Client: The target is a Cro/C1-type HTH DNA-binding domain-containing protein.

Target sequence: MGDLNRKICDYVATEWIGETQAKTEFALNHNIDEKTARRIYNDKNYTITLYTLNKICEARNIKLSEFFKLLDL

Starting nanobody, numbered sequentially along the chain: QVQLVESGGGLVQAGGSLRLSCAASGFSITNSGLYWYRQAPGKEREWVAAINPIGDTTRYADSVKGRFTISRDNAKNTVYLQMNSLKPEDTAVYYCNVNSLPPRGPAINYWGQGTQVTVSA

Structure prediction before any mutation:
């Protein structure tokens, strides 16, 4: 459970937010609040909800099942 | 080919109004955050307005709050900036920016060529 959460949050932080996107822009672009985007990026103890993950995936036009395939799960 | 084309700029007197349009082609804006920026001569490009993909959240720079309104029409693949109560300080080239969200990798920014807005005293 914690290992899965880290895989998800680390993927989002490194592959989708990256070094170049401001967390305010990421939040706006993915229909989530800025605090959540900052926690995904900066807070190793943050646990993402399925609700939040689904919002992020919807904004990228992929299903949750397809997202988990990106993680080899 | 991805392309963003701004239109609606021009010369207007202070207190007047303009509506800028930015039409996208080669991709759909439906899942993208949409942004307007401007650049006055001799200054850095500055952010003006943003709207989220679902359209229920807008943000504005303090200098334009209450005067400018960003909106989107996904069916026309177009973002708008309604500019009211224009001031000489609003004189700039206005650029639209679309933040495209691929399944892999960070967001990709697309920029238009800009449209000139000139506000005379």
């Amino acid at each position: 459970m914690g290992d899965l959460n880290r895989k998800i949050c680390d993927y989002v932080a490194t592959e989708w937010i990256g070094e170049t996107q401001a967390k305010t822009e990421f939040a706006l672009n993915h229909n989530i609040d800025e605090k959540t985007a900052r926690r995904i990026y900066n807070d190793k103890n943050y646990t993402i909800t399925l609700y939040t993950l689904n919002k992020i995936c919807e904004a990228r036009n992929i299903k949750l099942s397809e997202f988990f395939k990106l993680l080899d799960l | 080919q991805v392309q963003l084309v701004e239109s609606g700029g021009g010369l207007v007197q202070a207190g007047g109004s303009l509506r800028l349009s930015c039409a996208a082609s080669g991709f759909s804006i439906t899942n993208s955050g949409l942004y307007w920026y401007r650049q006055a001569p001799g200054k850095e490009r500055e952010w003006v307005a943003a709207i989220n993909p679902i359209g229920d959240t807008t943000r504005y720079a303090d200098s334009v709050k209450g005067r400018f309104t960003i909106s989107r029409d996904n069916a026309k693949n177009t973002v708008y900036l309604q500019m009211n109560s224009l001031k000489p300080e609003d004189t700039a080239v206005y650029y639209c920016n679309v933040n495209s969200l691929p399944p892999r990798g960070p967001a990709i920014n697309y920029w238009g060529q800009g449209t000139q807005v000139t506000v005379s005293a």

Consultant: Every structure and binding effect discussed here is a model prediction, and none is an experimental finding.

Client: Might the P53W variant, in the nanobody's CDR2, be expected to bind the target more poorly?

Consultant: No, it should bind better. The proline lies against target N29 and N31, whereas the tryptophan rests on E58 and A59, in another helical stretch. The nanobody's own N31 gains hydrogen bonds to the backbone of E58 and A59, and its T57 meets target L28, although its N99 loses some packing against N29. The large ring probably helps by reaching surface that proline cannot cover. P53W joins the baseline.

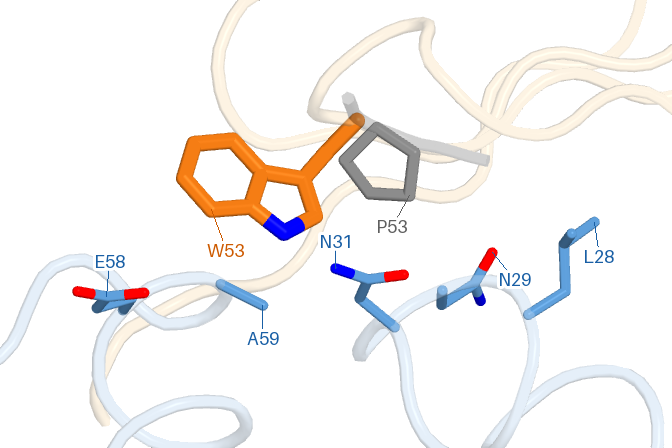
P53W with target L28, N29, N31, E58 and A59, showing the old side chain in gray, the new one in orange and target residues in blue. Throughout, dashed lines are the polar contacts of just the one model drawn; the discussion ignores those that don't recur across predictions.

Client: Does Y35S, in CDR1, do anything to predicted binding at all?

Consultant: Yes, it weakens it greatly in the model, and the variant cannot be placed reliably on the target. The tyrosine lies against the helix bearing target E25 and L28 and hydrogen-bonds to N29. Serine keeps a hydroxyl, but is presumably too short to cover that surface or reach the same partner. Y35 stays.

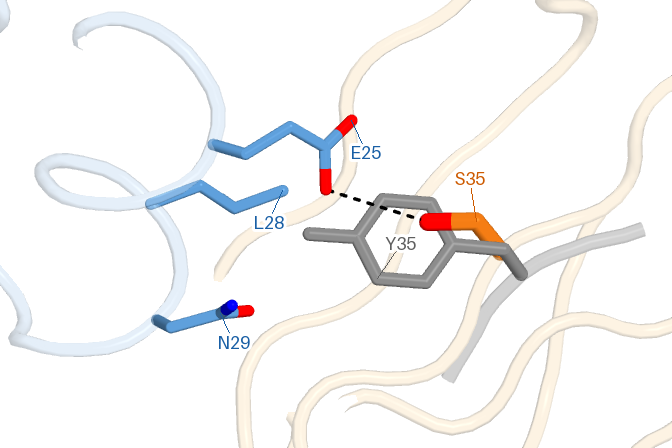
Y35S beside target E25, L28 and N29.

Client: Is the I51V variant, in CDR2, worth pursuing for binding?

Consultant: No, it is predicted to bind worse, so I51 is kept. Both isoleucine and valine only graze target L28, and the contacts do not explain the loss. The missing methyl group may matter for supporting the loop from within the nanobody.

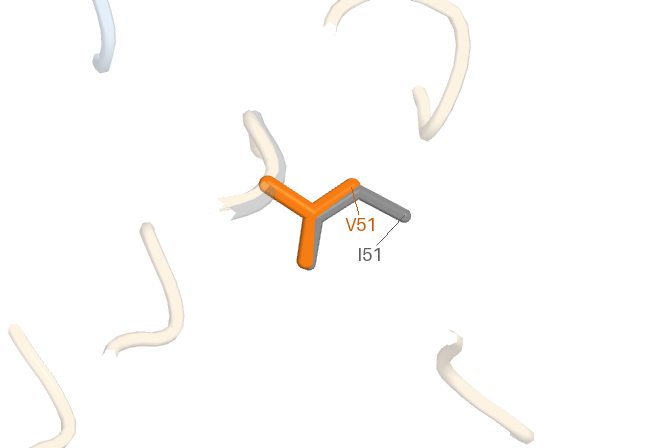
I51V, with no target residue near enough to be drawn.

Client: Which direction does predicted binding move with P103G, in CDR3?

Consultant: Sharply downward, with no dependable model of the complex. In the baseline, P103 makes a backbone hydrogen bond to target W16. Glycine has the atoms for such a bond too, but it removes the side chain and frees the backbone, which may leave the loop poorly positioned. The baseline keeps its proline.

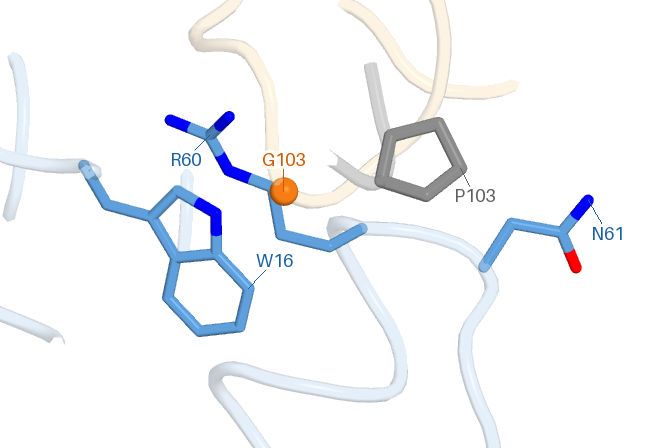
P103G, with the variant laid onto the earlier design's pose, near target W16, R60 and N61.

Client: Might the I54W variant, in CDR2, be expected to bind more poorly?

Consultant: Yes, much poorer binding is expected, and its placement is uncertain. I54 sits against N31 in a target loop. A second tryptophan directly beside W53 may be too bulky for this spot, though no trustworthy structure is available to confirm a clash. I54 remains.

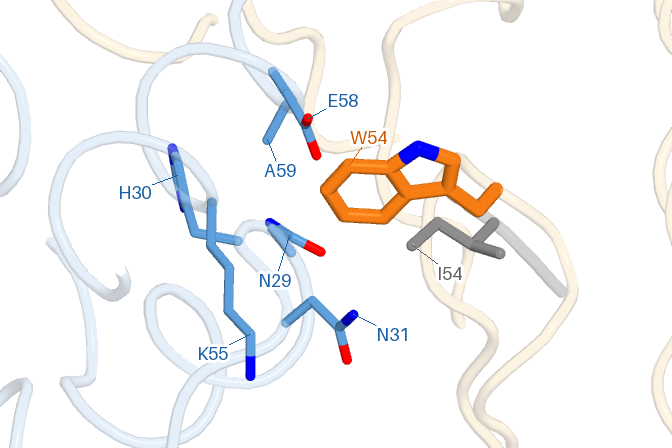
I54W with target N29, H30, N31, K55, E58 and A59.

Client: Does P106G, in CDR3, do anything to binding in the model?

Consultant: Yes, the prediction is far weaker, with no convincing bound arrangement. P106 only brushes target E15, W16 and R60, so lost contact seems too small an explanation. More likely its ring restrains CDR3 in a shape that suits the target, which flexible glycine would not do. The mutation is dropped.

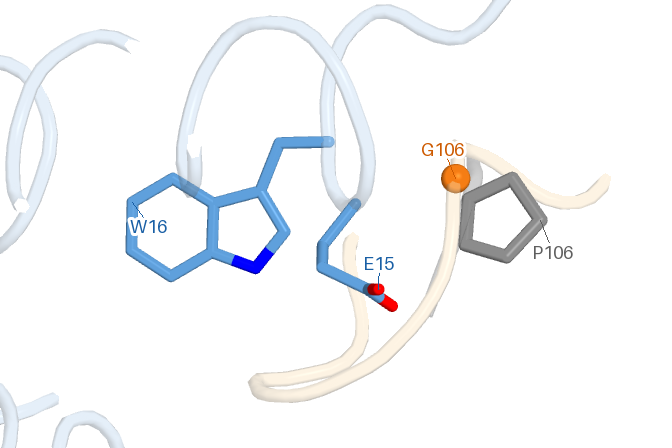
P106G near target E15 and W16.

Client: Is the G33P variant, in CDR1, worth pursuing for binding?

Consultant: No, it is predicted to bind far worse, and the model cannot settle on a pose. G33 makes only glancing contact with target N29. Proline adds bulk, removes a backbone NH and forbids many of the angles open to glycine, any of which could disturb the loop leading to the nanobody's Y35. G33 is retained.

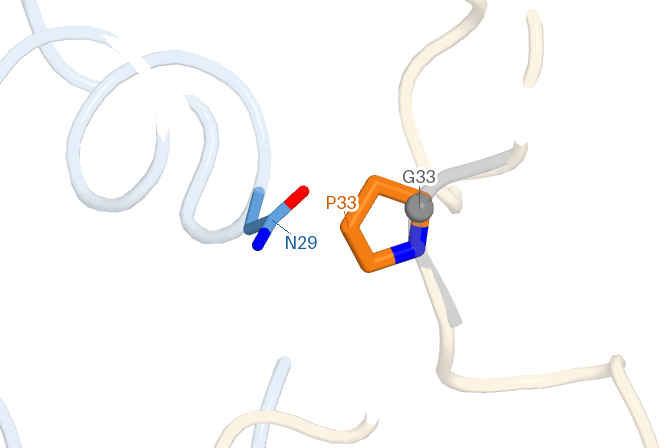
G33P, with the variant superimposed on the earlier design's pose, beside target N29.

Client: Which direction does predicted binding move with N31H, in the nanobody's CDR1?

Consultant: Upward. The asparagine hydrogen-bonds to the backbone of target E58 and A59. Histidine preserves those bonds and also leans against N61 in the adjoining target loop. Its ring offers both polar nitrogens and a flat face, so it plausibly adds packing without giving up the polar fit. N31H is carried forward with P53W.

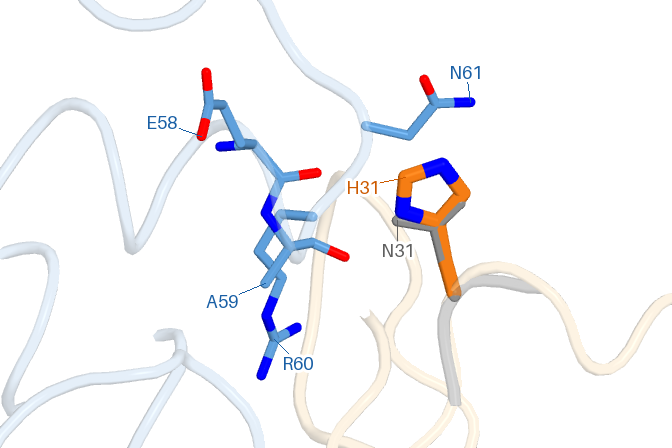
The nanobody's N31H with target E58, A59, R60 and N61.

Client: Might the P102Y variant, in CDR3, be expected to bind more poorly?

Consultant: No, binding should be similar. Proline and tyrosine both make a backbone hydrogen bond to target R60, and the aromatic ring finds no new partner. A contact made through the main chain can be fairly indifferent to the side chain, as seems to be the case here. The baseline is unchanged.

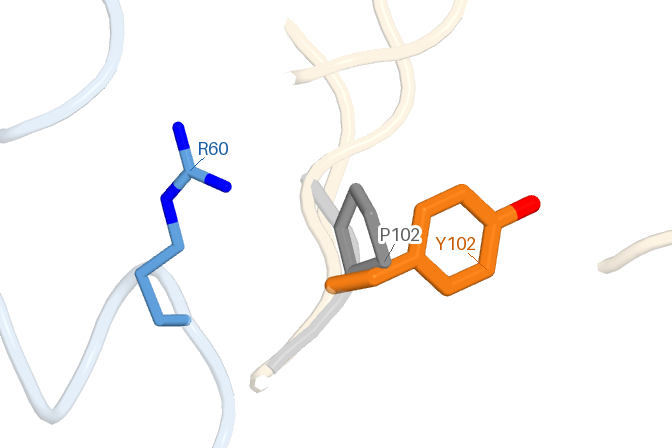
P102Y next to target R60.

Client: Does P103I, in CDR3, do anything to predicted binding at all?

Consultant: Yes, it strengthens it in the model. In the current baseline, P103 has its backbone hydrogen bond to target W16 and also nestles against I62. Isoleucine does the same, so the contacts alone do not account for the gain. Its branched, nonpolar side chain may fit I62 more snugly while still restricting the backbone, and glycine offers neither property. P103I enters the baseline.

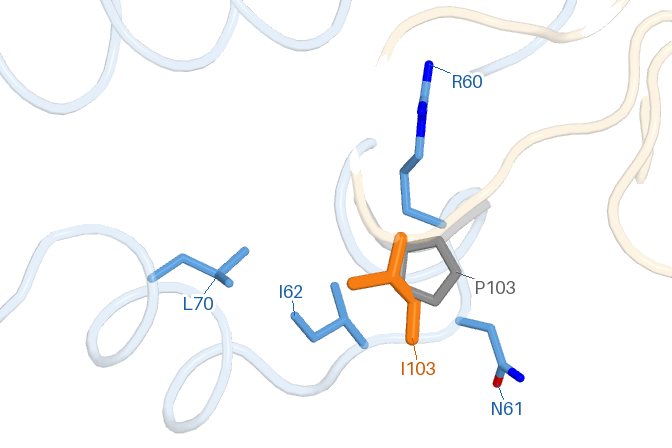
P103I with target R60, N61, I62 and L70.

Client: Is the Y35L variant, in CDR1, worth pursuing for binding?

Consultant: No, it is expected to bind much worse and has no reliable pose. Leucine could in principle supply nonpolar contact with target L28, but it lacks the flat ring that also covers E25 and cannot make tyrosine's hydrogen bond to N29. Taken with serine, this suggests that neither a hydroxyl nor hydrophobicity suffices alone. Y35 stays.

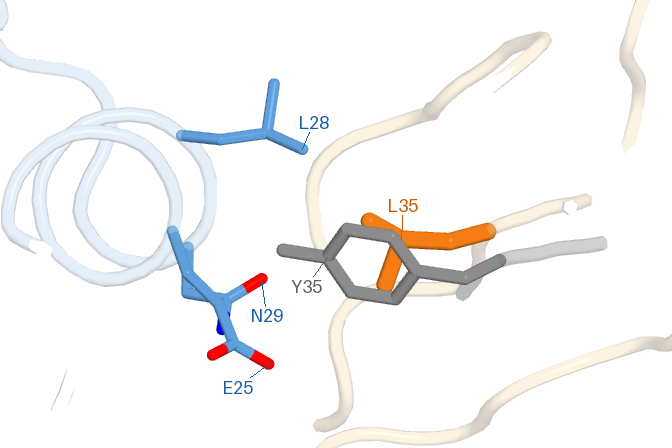
Y35L beside target E25, L28 and N29.

Client: Which direction does predicted binding move with N99Q, in CDR3?

Consultant: Upward. In the baseline, the asparagine hydrogen-bonds to target N29, while glutamine bonds to Q21 and E25 as well as N29. The extra methylene apparently carries the same amide far enough to serve this whole polar cluster. The nanobody's Y35 also gains packing against N29, while its H31 loses some against A59. N99Q is adopted.

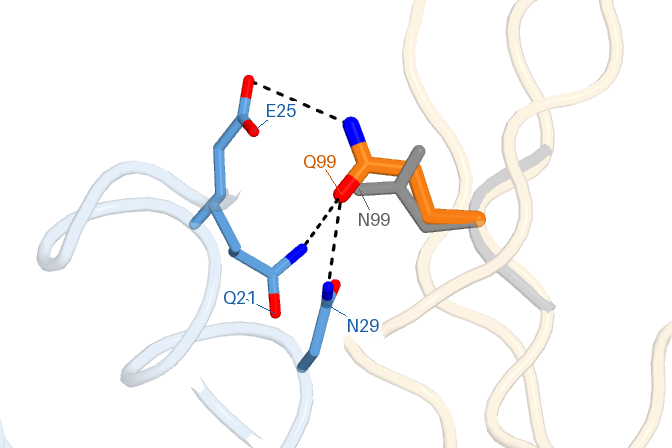
N99Q with target Q21, E25 and N29.

Client: Might the A50W variant, in CDR2, be expected to bind more poorly?

Consultant: Yes, far poorer binding is expected. Alanine hardly reaches target L28, and tryptophan does make firm contact with it. However, the nanobody's Y35 loses its packing against E25 and L28, and its H31 loses the hydrogen bond to the A59 backbone. The ring seems to claim L28 at the expense of more valuable interactions. A50 is kept.

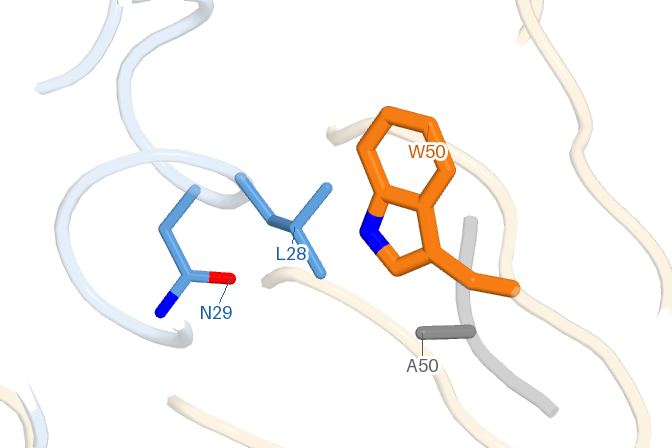
A50W near target L28 and N29.

Client: Does R104Y, in CDR3, do anything to predicted binding at all?

Consultant: Not really, it is computed to be about neutral. The arginine only skims target Y11, W16 and L70, whereas tyrosine settles against L70. An aromatic ring is a reasonable partner for leucine, but this contact appears too peripheral to matter much. R104 remains.

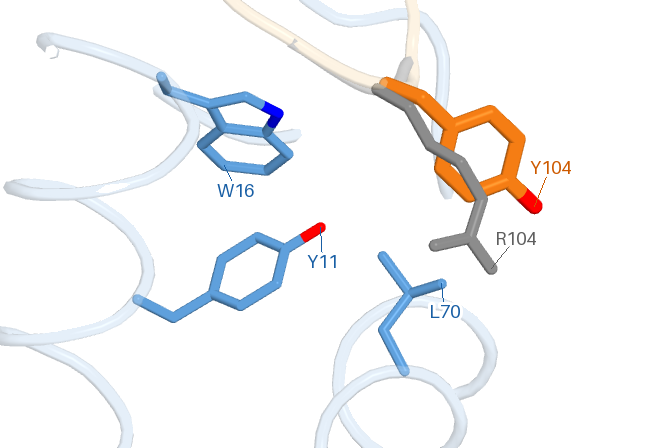
R104Y with target Y11, W16 and L70.

Client: Is P102Y worth pursuing for binding now that the baseline carries I103 and Q99?

Consultant: Not for binding, which is again predicted to be essentially unchanged. Either residue keeps the backbone hydrogen bond to target R60, and the altered CDR3 gives the tyrosine ring no new contact. P102 stays.

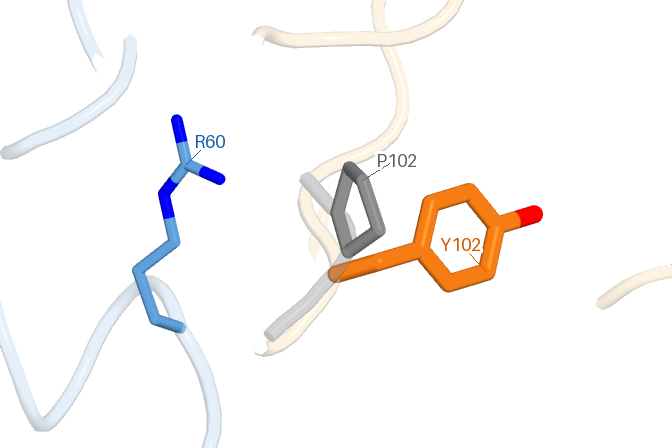
P102Y in the updated baseline, next to target R60.

Client: Which direction does predicted binding move with Y35R, in CDR1?

Consultant: Downward, though less steeply than with serine or leucine. Arginine keeps the hydrogen bond to target N29 and forms a salt bridge with E25. It gives up tyrosine's packing against E25, L28 and N29, and the nanobody's framework Y37 loses its hydrogen bond to E25. A long polar side chain seems to recover part of tyrosine's role, but the charge pair apparently cannot repay those losses. Y35 is retained.

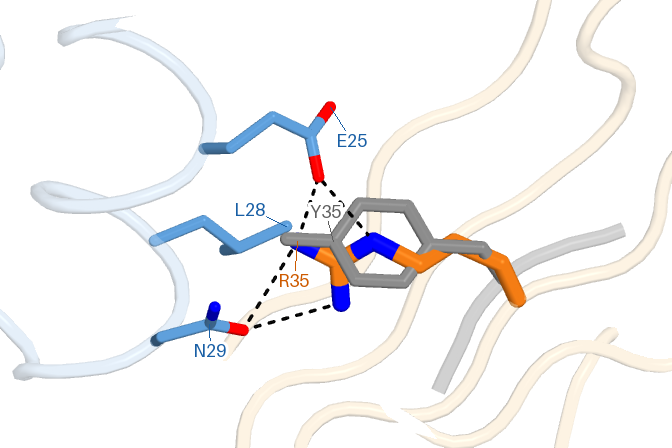
Y35R beside target E25, L28 and N29.

Client: Which design comes out best overall?

Consultant: The one combining N31H, P53W, N99Q and P103I. It is predicted to bind far better than the starting nanobody, with a confidently modelled interface.

Final sequence: QVQLVESGGGLVQAGGSLRLSCAASGFSITHSGLYWYRQAPGKEREWVAAINWIGDTTRYADSVKGRFTISRDNAKNTVYLQMNSLKPEDTAVYYCNVQSLPIRGPAINYWGQGTQVTVSA

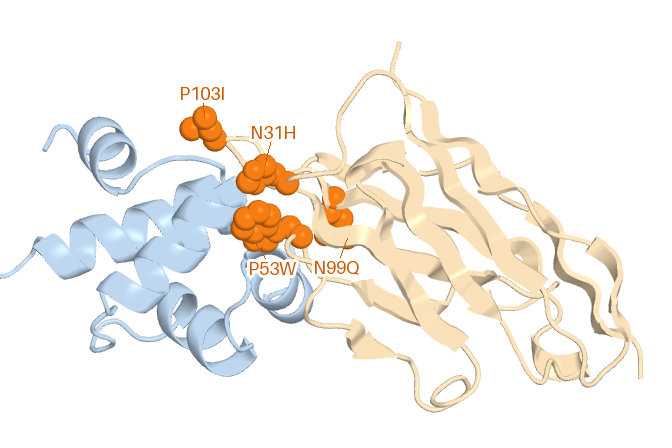
The whole final complex, with the target in pale blue, the nanobody in pale orange and side chains that differ from the start as orange spheres.

Client: What does this target want from a binder?

Consultant: At the target helix bearing E25, L28 and N29, the predictions favor aromatic packing combined with hydrogen bonds. Nanobody position 35 does best with tyrosine, which supplies both, and position 99 with glutamine, whose amide reaches Q21, E25 and N29. Nanobody Y37 bonds to E25, while N52 and T57 lie against L28, and N52 and I54 engage the target's N31.

Around target E58 to N61, they favor rings: a large aromatic at nanobody position 53 and a hydrogen-bonding histidine at 31. In CDR3, L101 spans target N29, H30, A59 and R60, and the backbones of P102 and G105 bond to R60. Position 103 does best with branched, nonpolar isoleucine against target I62, its backbone bonded to W16. Tyrosine at 102 or 104 is tolerated without predicted benefit.

The predictions argue against tryptophan at nanobody positions 50 and 54, glycine at 103 and 106, proline at 33, valine at 51, and serine, leucine or arginine at 35. They favor added contact that leaves the main interactions intact, along with keeping residues that probably shape the loops even where these make little contact with the target.